The target is the ribonuclease P protein component from Psittacicella hinzii.

Target sequence: MILKSPLISFFFICYLSMLQDNKRYKFSKDFKLLQAQEFTNVFENKVWRYNSQICSFLIVKNDLNNPRIGFIISKKNIKQANKRNRIKRLLREYIRLNQHTLPNADLILIAKPLMAKSTNSEINQEITTFFQKLDISRLNTEKK

Starting minibinder sequence: NDELEEMYKDDLEDALYLLDFLKDEGRNEQMERIYKSFYEGFIKMGLHNSAEELKKRFEYLMQ

Predicted complex (target, then binder):
């Protein structure tokens, strides 16, 4: 019951160390930090998940001066590279056009196999629905 | 327990997708660290079926 969120938090914290493609951050470092803080920080983390038939979005407030985007799009789920790149492009374009409304948060898109067969319109619809349901004030009010 | 496994089915699915992705990226050291963290988490929560499925995927990816 208390641990329903912990696995999401572990997943997100571990993935943050992989976001160096967009930016390098000193405190999102190494394996030891994750082990030392994993259970104490779980109850303080504000992970929000959106889940659908084609994808999941995970979002958490970060302590940086910018948003970050990560993509979990495996070759097993989406074999063709052009389809994987299309998904990345659609999300990046949405965020680029709307970035002034996104707080300092880390966002991870997890593509499910059905997303490979989704049209641009369906993917854009999913992205829009996620951001419409995202309660940005909740992310900000959970700071101290 | 089957009810508890169902509650965390999405967490298992996300973890499996992450392992697949890390293997694609050639980040075997990160993949191993993340696998161990999720495996320990599933075991601690009594999610033995989820832990076993995660282990099978990890072993397959590391072959």

All structures and effects on binding described here are computed, not measured.

The first variant, L18A in binder helix 1, leaves the predicted stability of the complex about unchanged. Leucine rests against target F11, Y15 and I72, whereas alanine only grazes I72, and the binder shifts its position. Leucine apparently gains little from this hydrophobic patch, or the shift makes up for its loss. The starting design remains the incumbent.

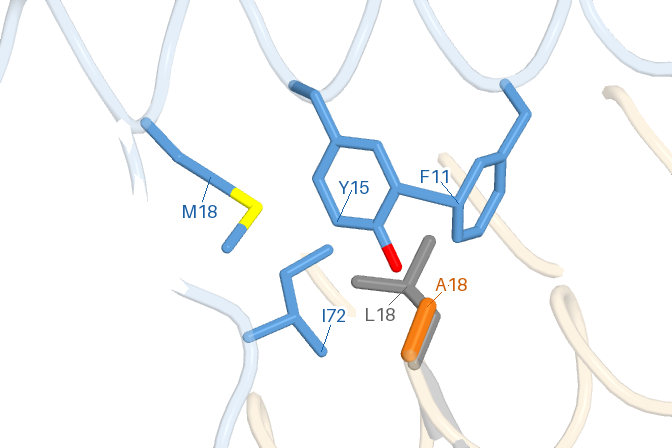
L18A beside target F11, Y15, M18 and I72, with the old side chain gray, the new one orange and target residues blue. The close-ups each come from a single predicted structure, whose polar contacts are dashed; the text counts only contacts that most of the models share.

Pairing D24Y in helix 1 with R27K in the following loop is disfavored by the calculation. In the incumbent, binder D24 and R27 hydrogen-bond to the backbone of target K75 and M18, respectively. Losing those bonds could be costly, but the variant cannot be placed reliably, and neither substitution can be singled out.

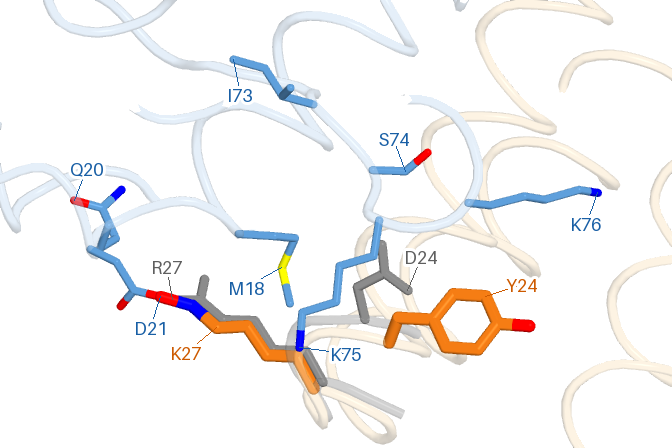
D24Y and R27K, with target M18, D21, S74 and K75.

Q30M in helix 2, together with Y60E in helix 3, is predicted to stabilize the complex greatly. Methionine keeps glutamine's contact with target M18 and adds F27 and F31, aromatic partners that suit a flexible, nonpolar side chain. Binder Y60 has no lasting contact, while E60 brushes target K76, whose charge it complements. The new packing is a plausible source of the gain, though the two effects are not separated. Both substitutions are carried forward.

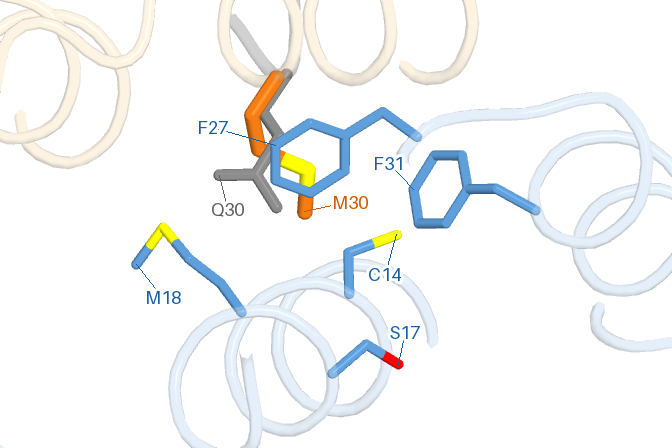
Q30M among target C14, M18, F27 and F31.

With D14E in helix 1, the design is more likely to bind, by the model. Either acid forms a salt bridge with target R49 and lies against I110. Contact with target I8 disappears, as does a salt bridge from binder D10 to target R49, so the contacts do not explain the gain. The longer glutamate may simply reach the arginine more comfortably. E14 joins the incumbent.

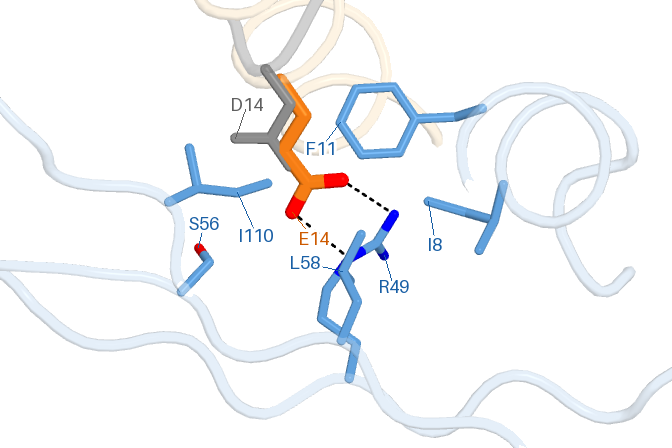
D14E near target I8, R49, S56 and I110.

The calculation favors the next variant, R33V with G41L, both in helix 2. Valine meets target F31, where arginine has no stable partner. Glycine only skims target L7 and F39, but leucine packs against both and against P6, and binder Y8 also gains contact with target L7. Broader nonpolar coverage probably helps, though the credit cannot be divided. Both substitutions are kept.

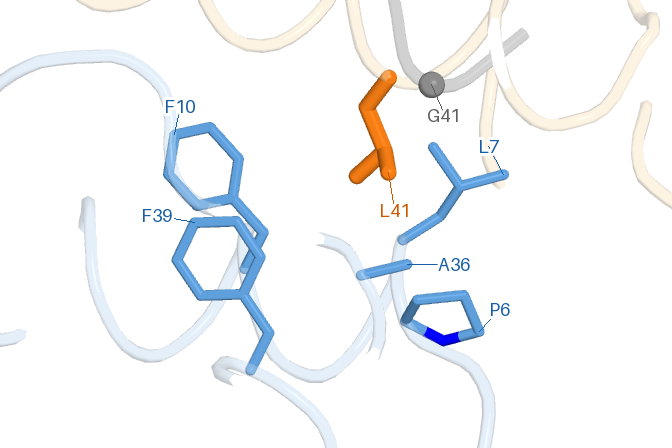
G41L with target P6, L7, F10 and F39.

L18F, in helix 1, is predicted to stabilize the complex. In this incumbent, leucine contacts only target F11, while phenylalanine also reaches C14, Y15, M18 and I72. Elsewhere, binder M30 picks up target D21, and binder L41 picks up target F10. The ring seems to fill a hollow that leucine leaves partly empty, which would fit the neutral result with alanine. This variant becomes the incumbent.

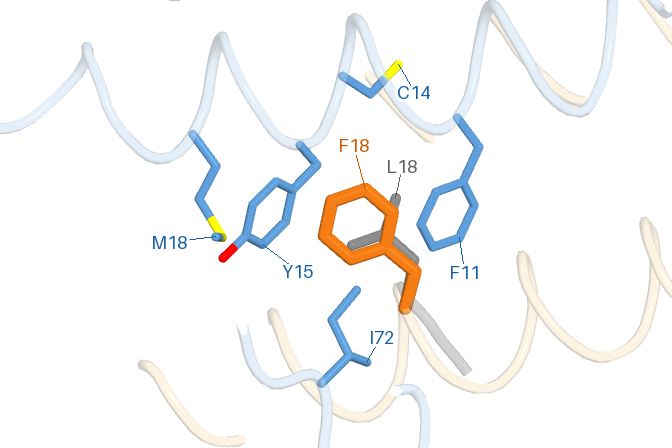
L18F amid target F11, C14, Y15, M18 and I72.

Combining E14I in helix 1 with S37G in helix 2 makes binding less likely, by the model. Isoleucine retains packing with target F11 and I110 and adds L58, but gives up glutamate's salt bridge to target R49 and hydrogen bond to S56. Glycine loses most of serine's contact with target F10 and may loosen the helix. Binder R27 and M30 also lose hold of target D21. Either substitution could be responsible, and neither is kept.

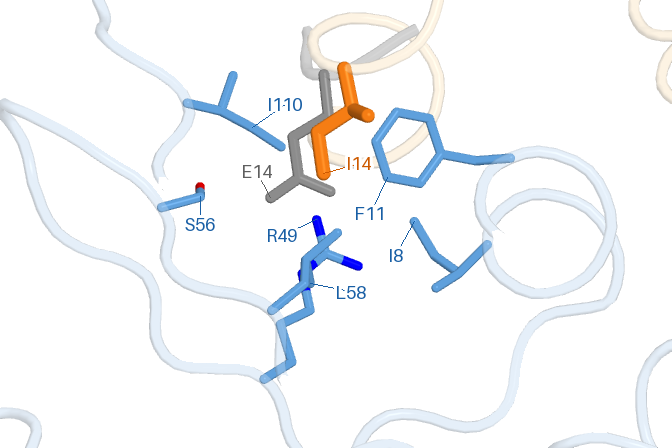
E14I beside target R49, S56, L58 and I110.

Y17D, in helix 1, is disfavored by the calculation. Tyrosine spreads across target N77, I110, K112 and P113. Aspartate hydrogen-bonds to N77 and still touches I110, but no longer reaches K112 or P113. The new bond apparently cannot replace the ring's broad packing, so tyrosine stays.

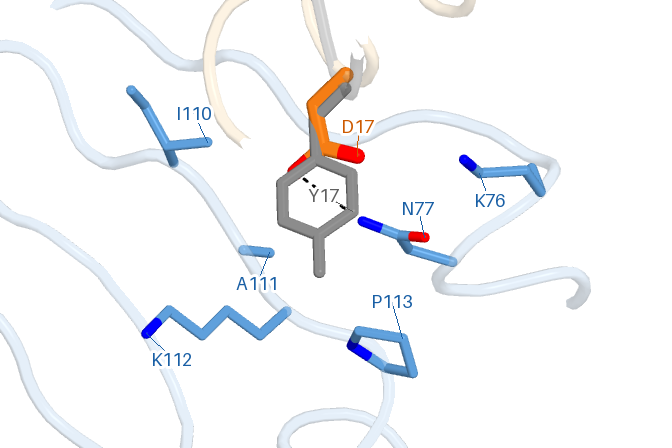
Y17D with target N77, I110, K112 and P113.

D20S, one turn farther along helix 1, is predicted to destabilize the complex severely. Aspartate lies against target K76, where its negative charge probably complements the lysine. The serine variant has no dependable modelled arrangement, so that explanation rests on the incumbent's structure alone.

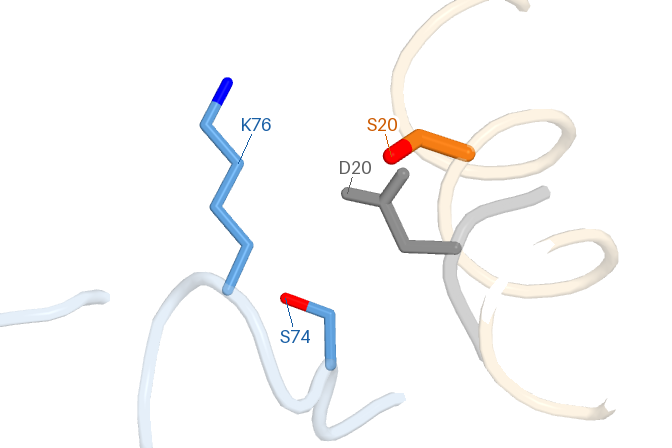
D20S near target S74 and K76.

A variant carrying L12V in helix 1 and I34F in helix 2 is less likely to bind, by the model. Binder position 12 has no persistent target contact with either side chain, though valine is generally less suited to a helix. Binder I34 touches target C14 and F27, while phenylalanine keeps only C14, and binder M30 loses target D21. The cost could lie in a poorly fitting ring, a weaker helix or both.

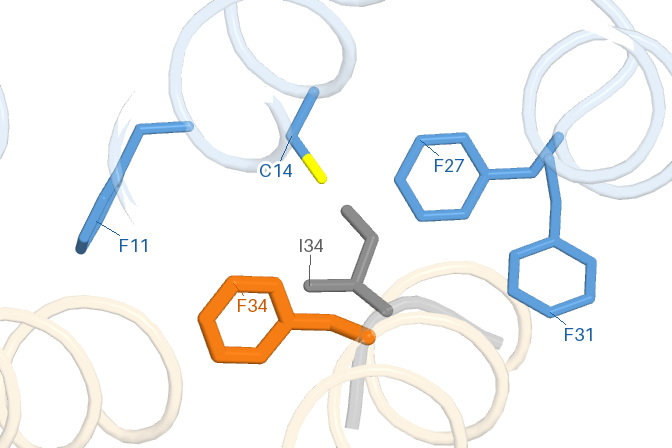
I34F among target F11, C14, F27 and F31.

The calculation strongly disfavors F21S in helix 1. Phenylalanine packs against target M18 and I72, whereas serine makes only glancing contact with target I72 and S74. The losses spread, with binder E14, M30 and V33 parting from target F11, D21 and F27, respectively. This suggests that the ring helps seat both helices.

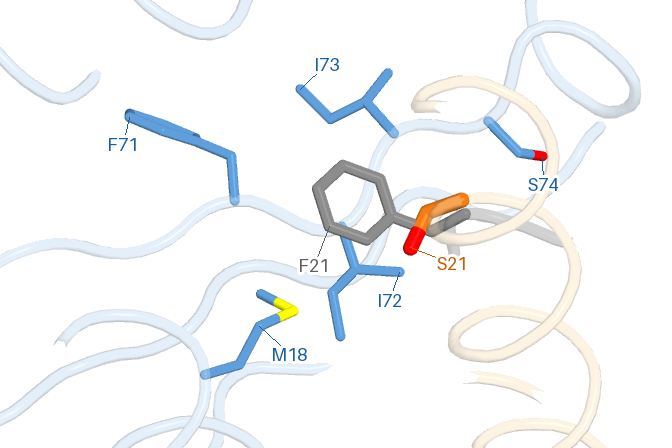
F21S beside target M18, I72 and S74.

D10S, earlier in helix 1, makes the design far less likely to bind, by the model. Serine preserves the hydrogen bond to target N51 but loses aspartate's contact with target R49, and binder M30 again loses target D21. The hydrogen bond alone seems insufficient, and a negative charge near the arginine may be what matters.

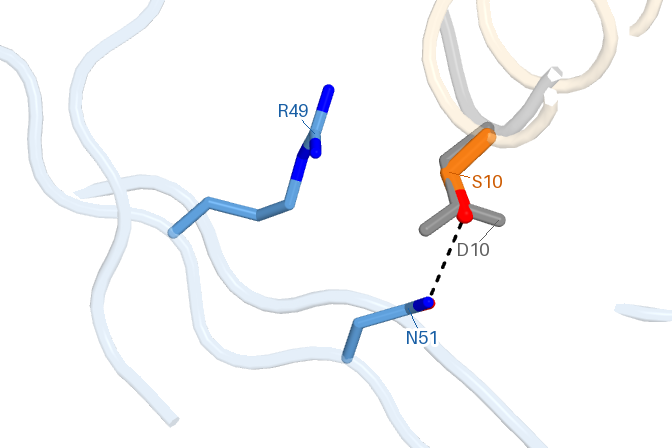
D10S with target R49 and N51.

F18Y, in helix 1, is predicted to destabilize the complex. Tyrosine hydrogen-bonds to the backbone of target C14 and keeps packing with C14, M18 and I72, but loses F11 and Y15. Binder K44 gains target F39, while binder M30 loses target D21. Accommodating the hydroxyl may draw the ring away from its aromatic neighbors. The incumbent keeps phenylalanine.

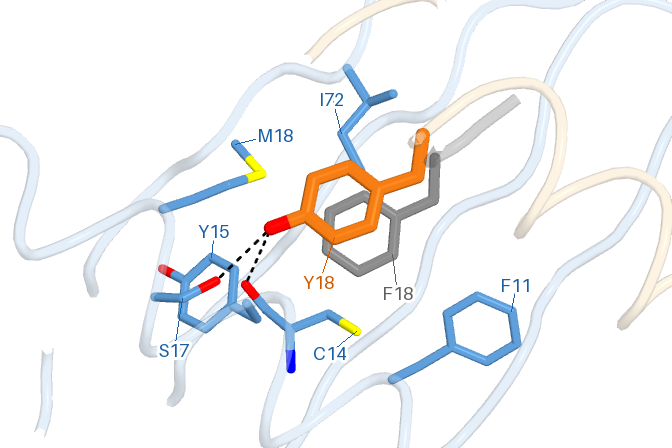
F18Y amid target F11, C14, Y15, M18 and I72.

D20L, also in helix 1, is heavily disfavored by the calculation. Leucine lies against target K76 just as aspartate does, so contact alone does not explain the drop. Taken with the serine variant, it points to a need for negative charge, which neither replacement supplies.

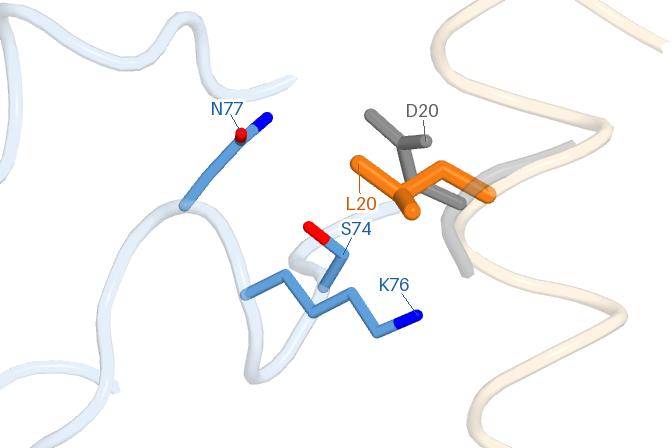
D20L near target S74, K76 and N77.

Together, Y17D in helix 1 and I34F in helix 2 are predicted to destabilize the complex greatly. Aspartate again bonds to target N77 while giving up K112 and P113. Binder F34 keeps target C14 but trades F27 for F10 and F11. Binder L41 gains target A36, yet binder E14 loses its bond to target S56, and binder F18 and L22 come away from target M18. Since the pair fares worse than Y17D alone, I34F appears to add a cost, perhaps because its bulk disturbs nearby packing.

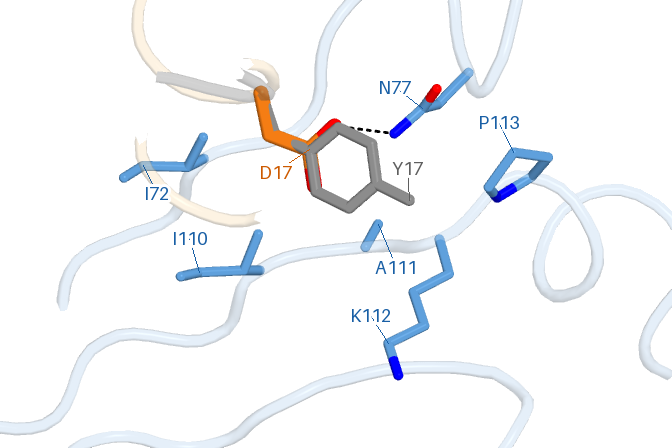
Y17D beside target I72, N77, I110, K112 and P113.

By the model, F21I in helix 1 leaves the design much less likely to bind. No trustworthy placement emerges, so it is unclear what becomes of the ring's contacts with target M18 and I72. With serine also disfavored, the position seems to need phenylalanine's size or flat shape as well as its nonpolar character.

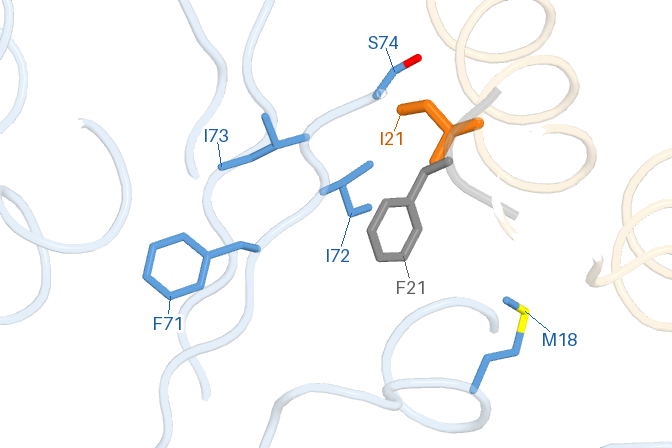
F21I with target M18, F71, I72 and I73.

The calculation disfavors E14D in helix 1 combined with S37G in helix 2. Aspartate keeps all of glutamate's partners, including the salt bridge to target R49 and hydrogen bond to S56, while glycine again nearly loses target F10. The result agrees with the earlier preference for glutamate, but glycine's reduced packing and greater flexibility may contribute.

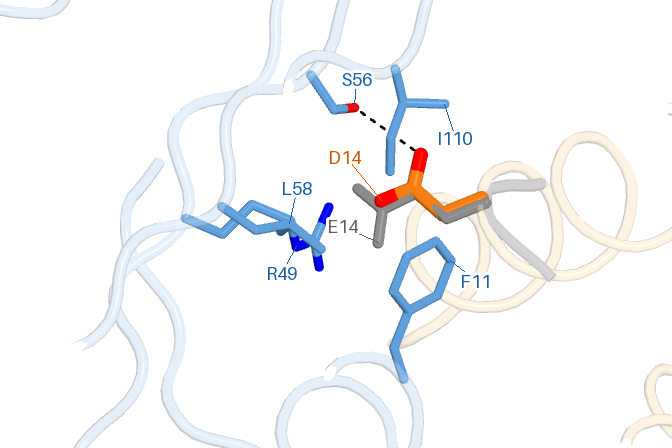
E14D near target F11, R49, S56 and I110.

E13M in helix 1 with M45D in helix 2 is predicted to destabilize the complex sharply. Binder E13 has only a faint contact with target K112, and methionine there finds no steady partner. Binder M45 covers target P6 and L7, and aspartate loses both. The binder shifts, with its Y8 and D11 leaving target L7 and its E14 leaving target F11. Putting a charge beside a nonpolar patch is a likely cause, although M45D is not tested alone. Neither substitution is kept.

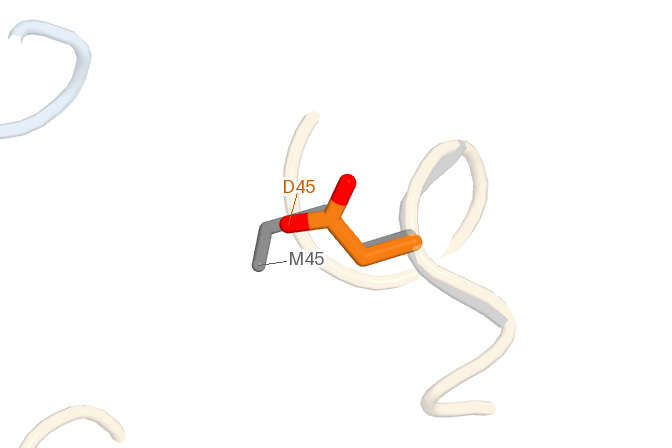
M45D, with the old binder superimposed on the new pose.

The best design overall carries D14E, L18F, Q30M, R33V, G41L and Y60E, and by the model it is far more likely to bind than the starting design.

Final sequence: NDELEEMYKDDLEEALYFLDFLKDEGRNEMMEVIYKSFYELFIKMGLHNSAEELKKRFEELMQ

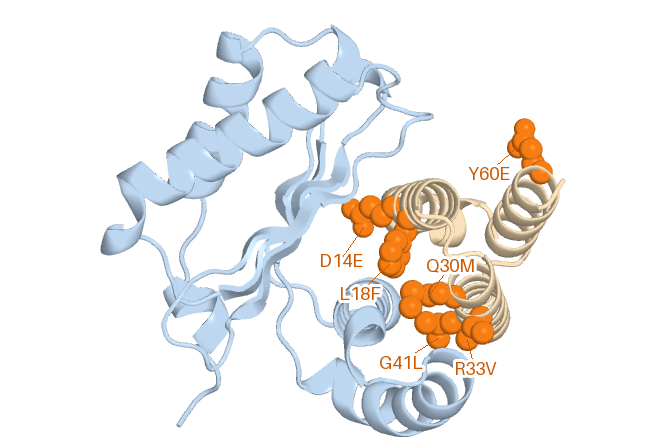
The whole final complex, with the target pale blue, the binder pale orange and side chains that differ from the start as orange spheres.

The predictions favor a binder whose first helix presents aromatic rings flanked by acids. Phenylalanine suits binder position 18, against target F11, C14, Y15, M18 and I72, and position 21, against target M18 and I72. Tyrosine at 17 covers the target surface around I110, K112 and P113. The preferred acids are aspartate at 10 by target R49 and N51, glutamate at 14 by target R49 and S56, and aspartate at 20 by target K76.

On helix 2, the predictions favor a nonpolar face, with binder M30, V33 and I34 around target F27, and binder F38, L41 and M45 over the patch formed by target P6, L7 and F10. Individual preferences here are less certain, because these positions are changed only in pairs or, for F38, not at all.

The calculations argue against neutralizing the acids at binder positions 10 and 20, replacing the rings at 17 and 21 with smaller side chains, or adding a hydroxyl at 18. More tentatively, they disfavor isoleucine at 14, phenylalanine at 34, glycine at 37 and aspartate at 45. At both 17 and 18, a new hydrogen bond gained at the expense of aromatic packing is predicted to be a poor trade.